# Mutating a nanobody against a bacterial DUF1858 domain-containing protein

The surface this nanobody covered on its target, a bacterial DUF1858 domain-containing protein, was largely helical: a tyrosine among small alanines, with a group of glutamates to one side. All structures here were computed, so every binding effect is a prediction rather than a measurement.

Target sequence: MTSSGTVVHLQSKAMDRTGITREQLETMRIKDLLDAFPETAAVLYNHFGASCFGCPAVQKERLETGVLVHQADADHFYRDVMEEIQSVRTEKLD

Starting nanobody: QVQLVESGGGLVQPGGRLRLSCAASGFTSRIKLTQWYRQSPGTERELVAAIVSSNGRTDYGDSVKGRFTISRDNAKTTVYLEMNSLKPEDTATYYCSATDYRGTYWGRGTQVTVSS

The predicted pose of the binder on its target:
Amino acid sequence: MTSSGTVVHLQSKAMDRTGITREQLETMRIKDLLDAFPETAAVLYNHFGASCFGCPAVQKERLETGVLVHQADADHFYRDVMEEIQSVRTEKLD
Amino acid sequence: QVQLVESGGGLVQPGGRLRLSCAASGFTSRIKLTQWYRQSPGTERELVAAIVSSNGRTDYGDSVKGRFTISRDNAKTTVYLEMNSLKPEDTATYYCSATDYRGTYWGRGTQVTVSS
């Protein structure tokens, strides 16, 4: 991913992994999250299970809908997502 | 990058079993998720099983629950799919995939054919 914009926007406002916020994540669809931050797939498995990967319609749903449908704890879910994204930044070498 | 090589496919009779292997090489320390998918000609790729690197959580597609088991070795560089009670419907090319922050890597696949 780059800071110069990929398809993710309106999240393209110069956002790289450094500036992603929960508010921005809440506006994303599951597919958008996975396209922008593939490493978060593991977080989705932990909170939503395999069903979110087996149905294309589920991947078009917003993250907030997924949290409700799978009865996940929103605060923990978004924290885990942001921590996973940030862990790549602290280990990034490029 | 990461390279994935599947092995262990073959021809087996209904009710038989196989063990597939997915050997990972390259920069594997940052892999977060490893999955098995399968695909038959003319169909969409179907999730079979997944294992999460950080905590070992596993999950399965509905059609294989109770018959297939995903696992990994102690070095965490090889992921396995144990397939039991095989059915003709399990006939497919099986693909290993792994995901890190740069994206998803795919192996070339290994053919499994279940036929009497």

Numbering is sequential along each chain and follows no antibody scheme. At the start, binder L33, A50 and D59 lay against target Y45, while binder Q35 hydrogen-bonded to it. Binder N55 and R57 reached target N46, and binder R30, K32 and Y101 met the glutamates. Both chains had an alanine at position 50.

## D59->N and R102->N

When D59->N and R102->N were introduced, the predicted verdict for binding was impairment. Binder D59, in CDR2, had rested against target Y45 and A50 and hydrogen-bonded to the latter's backbone, whereas R102, in CDR3, only grazed target P38 and D94. Asparagine keeps aspartate's size but changes its charge and hydrogen bonding, which may have mattered. The mutant had no reliable pose to check, and the starting design stayed.

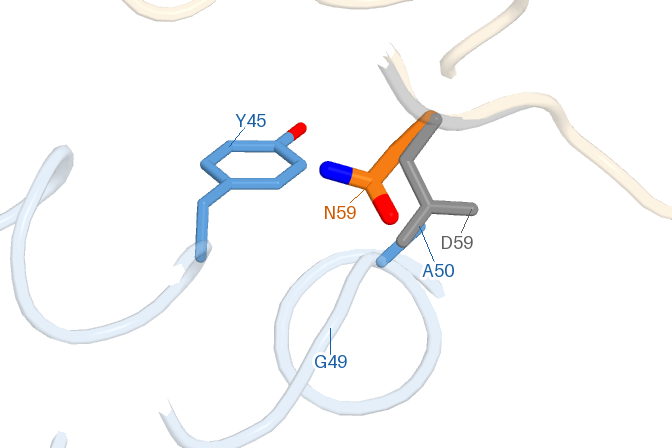
D59->N overlaid on the earlier pose near target Y45, G49 and A50, with the old side chain gray, the new one orange and target residues blue. In every panel, a dashed line is a polar contact in that particular model; the text follows the consensus of the predictions, so the two can differ.

## R30->M, K32->S, T99->Y and G103->T

R30->M, K32->S, T99->Y and G103->T: a far worse predicted binder, with no dependable placement. In CDR1, R30 had hydrogen-bonded to the backbone of target E91, and K32 had formed a salt bridge with target E84. Serine cannot replace that charge pair, and the larger CDR3 residues at 99 and 103 may have crowded target P38.

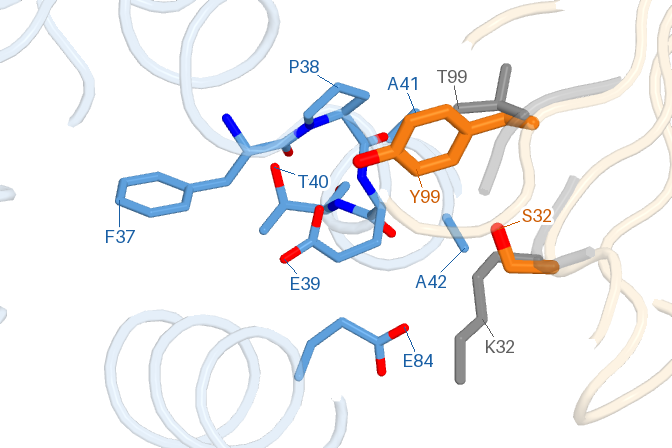
K32->S and T99->Y on the earlier pose, near target P38, E39 and E84.

## R30->L and D59->Y

Benchmarked against the running best, the R30->L and D59->Y mutant ranked far lower for predicted binding. Both original residues had hydrogen-bonded to the target backbone, at E91 and A50 respectively. A tyrosine ring might have been too bulky at 59, but the new contacts were uncertain.

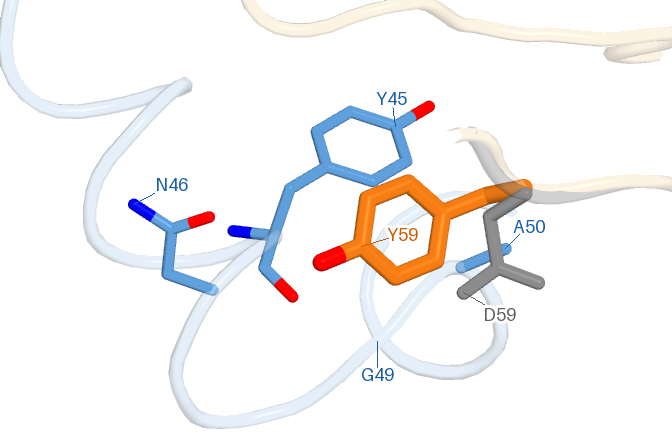
D59->Y on the earlier pose, beside target Y45, N46 and A50.

## A50->G, D59->H, T99->Y and R102->S

Under A50->G, D59->H, T99->Y and R102->S, the modelled interface became much weaker and lacked a clear arrangement. Glycine removed the methyl group of binder A50, in CDR2, which had sat against target Y45. Rings also replaced the short D59 and T99, so lost packing and added crowding were both plausible.

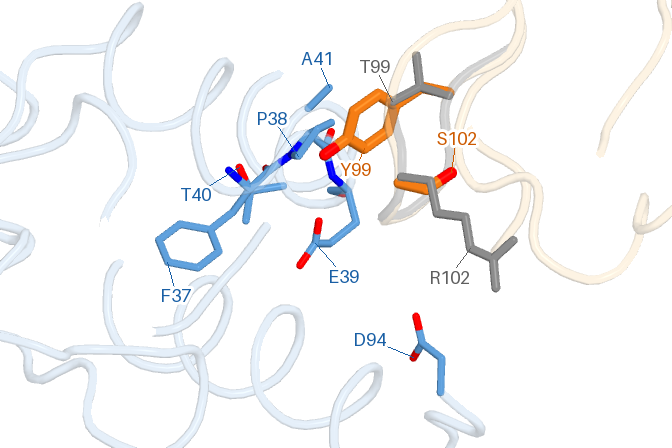
T99->Y and R102->S on the earlier pose, near target P38, E39 and D94.

## D100->N and Y101->R

Consider D100->N with Y101->R, which left predicted binding about the same. In CDR3, N100 brushed target P38 and E39 as D100 had. R101 kept the tyrosine's packing against target E39 but lost its contact with V88 and its backbone hydrogen bond to R17, now a nearby like charge.

The pose shifted, and binder R30 stopped packing against target E91. New hydrogen bonds, from binder R102 and Y105 to target H9 and from binder T104 to target L10, may have compensated. Neither mutation was kept.

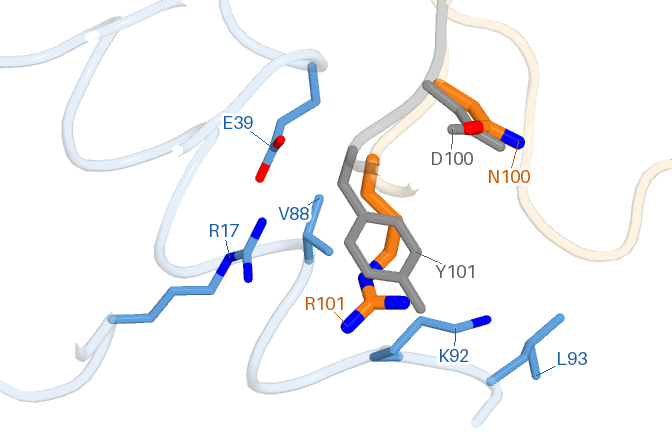
Y101->R and D100->N near target R17, E39 and V88, with the old binder overlaid on the new pose.

## D100->Y and R102->Y

With D100->Y and R102->Y, the binder was predicted to grip the target far worse. D100 had only skimmed target P38 and E39, and R102 target P38 and D94. Such light contacts did not explain so large a drop, and no trustworthy pose emerged.

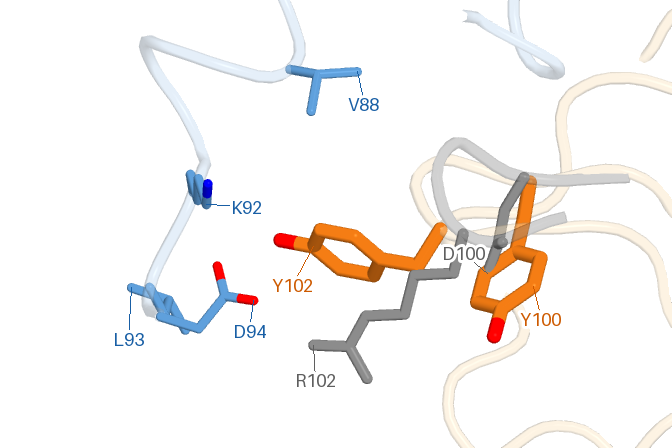
D100->Y and R102->Y on the earlier pose, near target V88, L93 and D94.

## R30->I and R57->Y

Once R30->I and R57->Y were introduced, the computed verdict for binding was improvement. I30 gave up the arginine's hydrogen bond to target E91 and only brushed E91 and L93. In CDR2, Y57 traded a hydrogen bond with the backbone of target N46 for packing against target Y45.

As the pose shifted, binder Q35 gained packing against target Y45 and binder V52 against target A42, while binder D59 lost its packing with Y45. A snugger fit around that ring may explain the gain, though neither mutation was tested alone. This mutant became the running best.

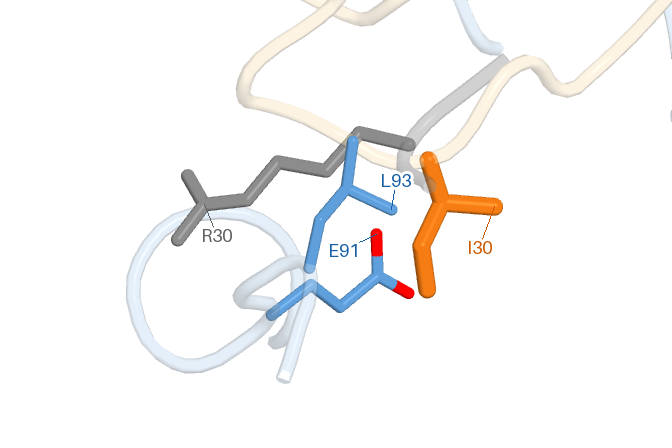
R30->I near target E91 and L93, with the old binder overlaid on the new pose.

## T99->I and Y101->R

T99->I and Y101->R: a much poorer binder by prediction, without a settled pose. T99 had leaned on target P38, and Y101 on target E39 and V88. Arginine at 101 had been tolerated earlier, so the bulkier, nonpolar I99 or the different surrounding sequence may have made the difference.

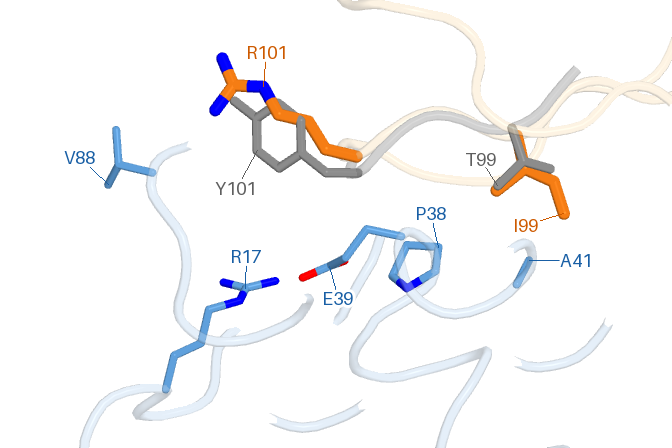
T99->I and Y101->R with target R17, P38, E39 and V88.

## A50->L and V52->I

Set against the running best, the A50->L and V52->I mutant ranked far lower for computed binding. Both CDR2 residues had touched target Y45, and V52 also met target A42. The replacements stayed hydrophobic but grew, suggesting there was little spare room, although no reliable pose confirmed a clash.

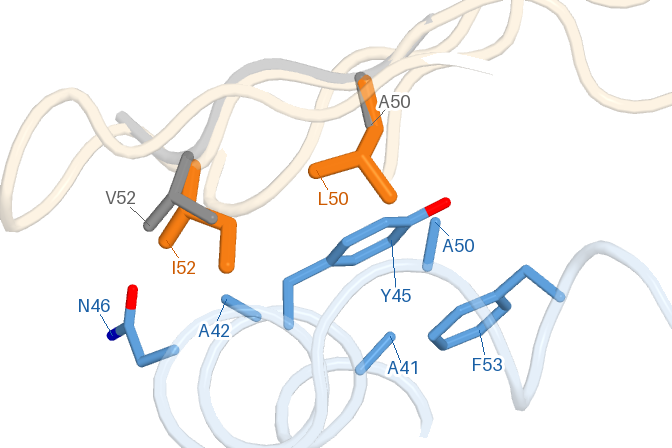
A50->L and V52->I on the earlier pose, by target A42, Y45 and F53.

## F27->W, K32->R, D59->M and T99->K

Under F27->W, K32->R, D59->M and T99->K, the predicted interface became far weaker and poorly defined. F27, in CDR1, had only grazed target L93, but K32 had formed salt bridges with target E84 and E91. Arginine preserved that charge with a different shape, methionine removed the polar group near target A50, and lysine brought a long charged chain toward target P38. Any of these could have contributed.

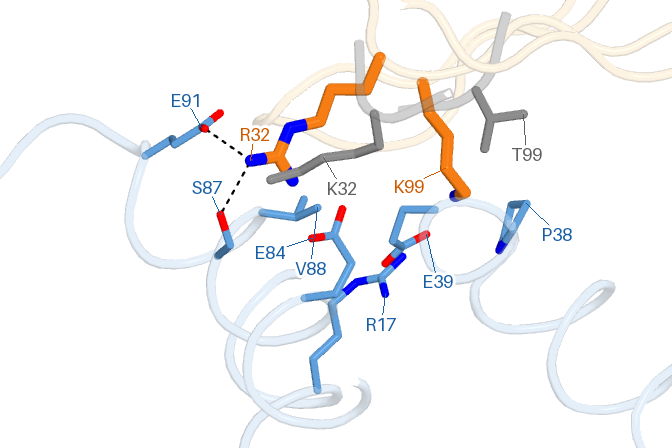
K32->R and T99->K with target P38, E39, E84 and E91.

## I30->V, L33->F, Y101->M and R102->Y

Consider I30->V, L33->F, Y101->M and R102->Y, which sharply worsened expected binding and left the placement unclear. I30 and R102 had been marginal contacts. Phenylalanine may have overfilled the spot where L33, in CDR1, met target A41 and Y45, while methionine removed the flat ring lying against target E39 and V88.

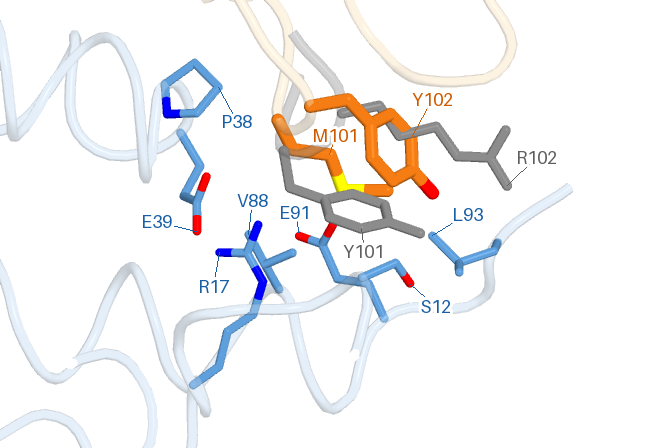
Y101->M and R102->Y with target R17, P38, E39 and V88.

## F27->Y, Y101->F, R102->K and T104->N

With F27->Y, Y101->F, R102->K and T104->N, the modelled grip was far worse and the pose unreliable. Only Y101 had made substantial contact, against target E39 and V88, and phenylalanine kept its ring while dropping the hydroxyl. The old contacts did not explain why such conservative changes cost so much.

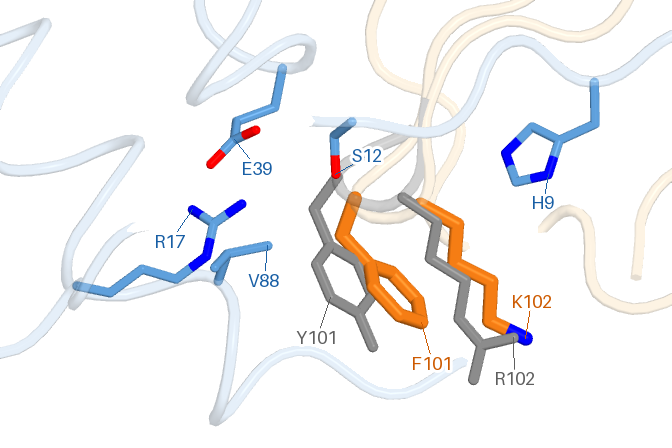
Y101->F and R102->K on the earlier pose, near target H9, E39 and V88.

## K32->V, Q35->I, T104->L and Y105->M

When K32->V, Q35->I, T104->L and Y105->M went in, the predicted verdict was severe impairment, with no clear binding mode. CDR3 residues T104 and Y105 had made little or no contact. The likelier causes lay in CDR1, where nonpolar side chains could reproduce neither K32's salt bridges to target E84 and E91 nor Q35's hydrogen bond to target Y45.

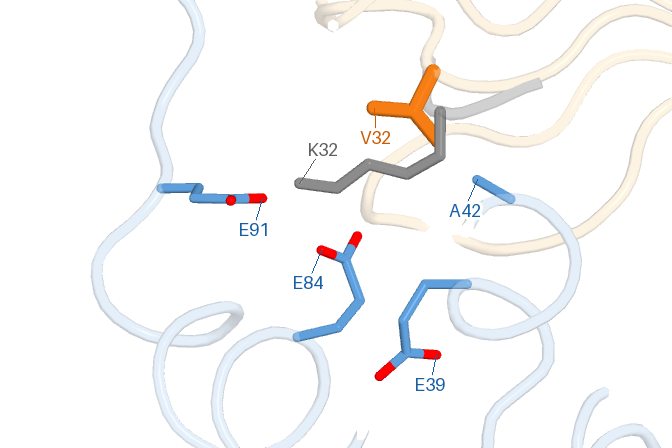
K32->V on the earlier pose, near target E39, E84 and E91.

## V52->I, Y57->R, Y101->R and T104->E

V52->I, Y57->R, Y101->R and T104->E: a far weaker computed binder, whose contacts could not be assigned. It lost two rings, Y57 against target Y45 and Y101 against target E39 and V88, and enlarged V52 beside target A42. Disturbing both patches together may have been too much.

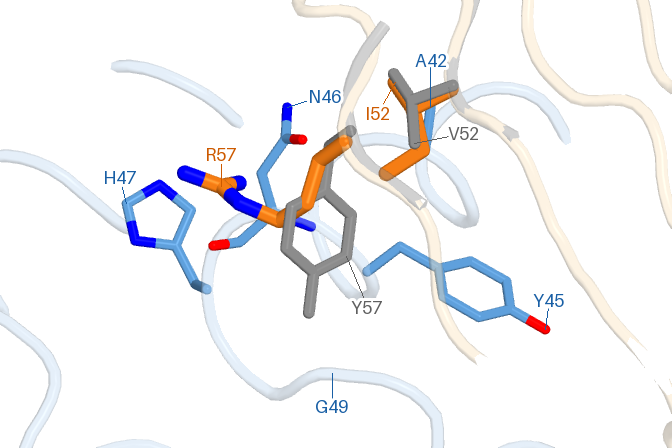
V52->I and Y57->R on the earlier pose, beside target A42, Y45 and N46.

## I30->R, Y57->R, Y101->R and R102->Y

Compared with the running best, the I30->R, Y57->R, Y101->R and R102->Y mutant ranked much lower for predicted binding. Restoring both original arginines undid the pair that had helped, and the ring facing target E39 and V88 went too. A tyrosine next door evidently did not compensate, and no convincing pose was found.

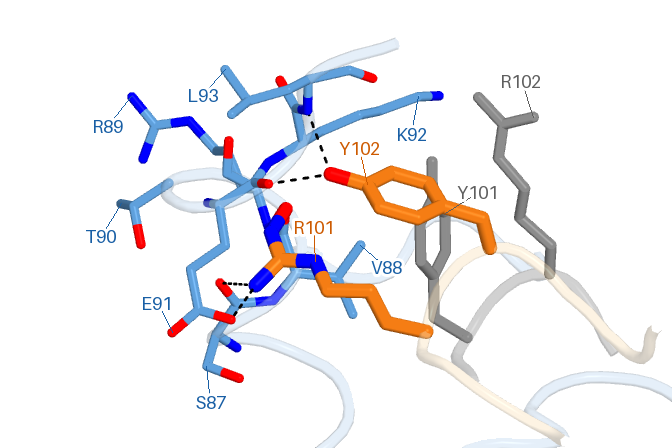
Y101->R and R102->Y with target V88, E91 and L93.

## F27->E, S29->L, I30->A and Y101->W

Under F27->E, S29->L, I30->A and Y101->W, the predicted interface became stronger, and the pose shifted. The three CDR1 positions had brushed target L93, with I30 also near E91, and now made no consistent contact. W101 lay against target E39 and V88, as tyrosine had. Its broader ring may have covered the valine and the glutamate's carbon chain better, but the CDR1 changes could also have helped. All four were carried forward in the new running best.

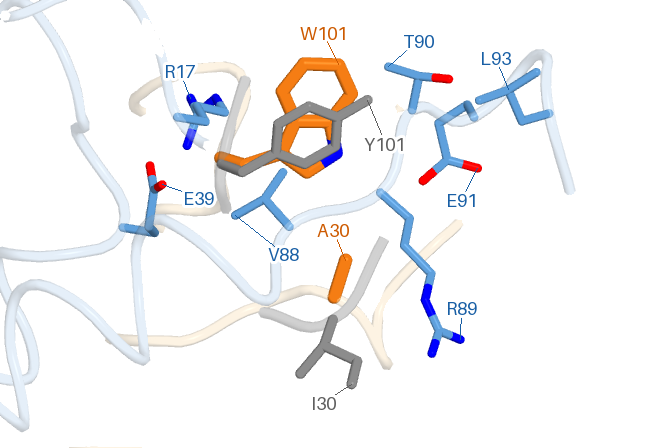
Y101->W and I30->A with target E39, V88, E91 and L93.

## Q35->W, N55->T, D100->N and W101->Q

Consider Q35->W, N55->T, D100->N and W101->Q, which greatly worsened modelled binding and left the pose in doubt. Q35 had hydrogen-bonded to target Y45, and N55, in CDR2, to target N46. Bulky tryptophan and shorter threonine probably suited those bonds poorly, while glutamine at 101 offered target V88 no ring. D100 had been peripheral.

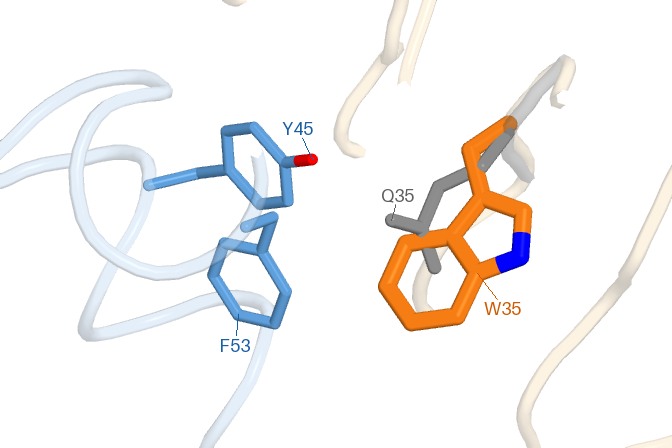
Q35->W on the earlier pose, next to target Y45 and F53.

## E27->F, A30->R, Y57->R and W101->R

With E27->F, A30->R, Y57->R and W101->R, the binder was expected to hold the target far less well. E27 and A30 had no regular partners, so suspicion fell on losing Y57 from target Y45 and W101 from target E39 and V88. The mutant's placement was too uncertain to confirm this.

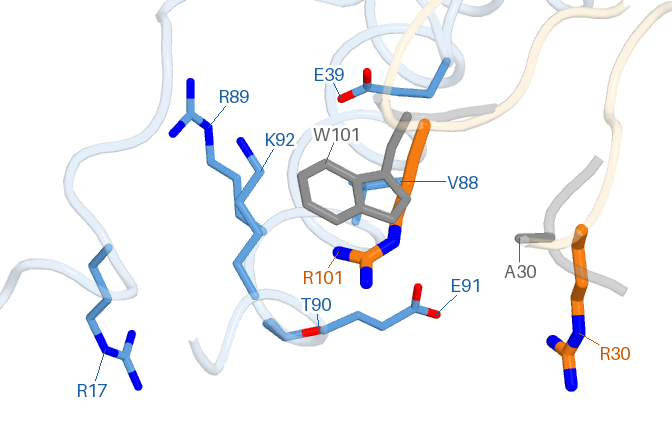
W101->R and A30->R with target R17, E39, V88 and E91.

## E27->F, V52->L, W101->R and R102->Y

When E27->F, V52->L, W101->R and R102->Y were introduced, the computed verdict was heavy impairment, again without a dependable pose. E27 and R102 had contributed little direct contact. Leucine may have fitted poorly where V52 met target A42 and Y45, and arginine removed the broad ring beside target V88.

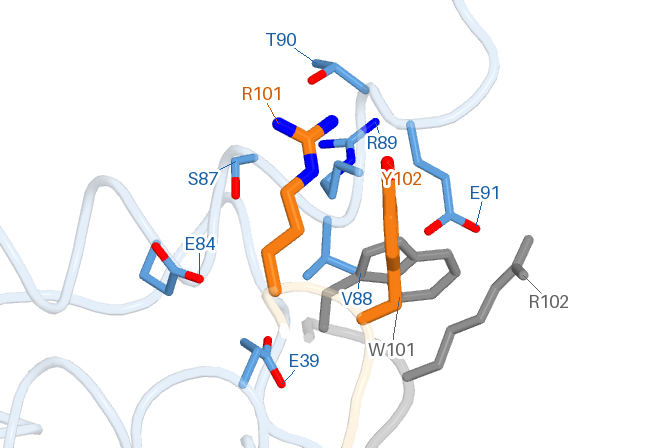
W101->R and R102->Y with target E39, E84 and V88.

## The overall best design and what the predictions favored

The best design carried F27->E, S29->L, R30->A (by way of isoleucine), R57->Y and Y101->W. It ranked far above the start for predicted binding, with moderate confidence in its modelled interface.

Final nanobody: QVQLVESGGGLVQPGGRLRLSCAASGETLAIKLTQWYRQSPGTERELVAAIVSSNGYTDYGDSVKGRFTISRDNAKTTVYLEMNSLKPEDTATYYCSATDWRGTYWGRGTQVTVSS

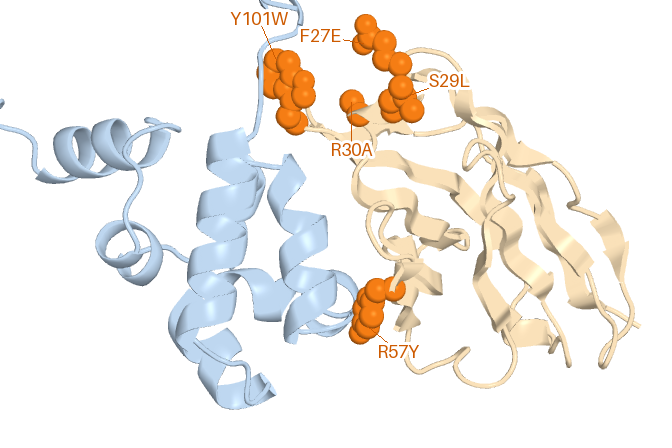
The whole final complex, with the target pale blue, the binder pale orange and side chains that differ from the start as orange spheres.

The predictions favored a close-fitting cradle for target Y45, built from binder L33, small A50 and V52, hydrogen-bonding Q35 and aromatic Y57. Beside it, binder N55 hydrogen-bonded to target N46, binder D59 to the backbone of target A50, and the unmutated framework residue L47 covered target A50, F53 and G54. Elsewhere, they favored lysine at binder 32 for target E84, compact threonine at 99 against target P38, and a large aromatic at 101 over target E39 and V88.

Because mutations always came in groups, these preferences remain inferences. The changes to avoid, by prediction, were added bulk at binder 33, 35, 50, 52 or 99, replacement of K32 or D59, and substitution of R102, which accompanied a drop every time despite its light contacts. The predictions allowed the contacts at binder 27, 29 and 30 to go, while favoring tight packing around target Y45 with its neighboring hydrogen bonds from Q35, N55 and D59 intact.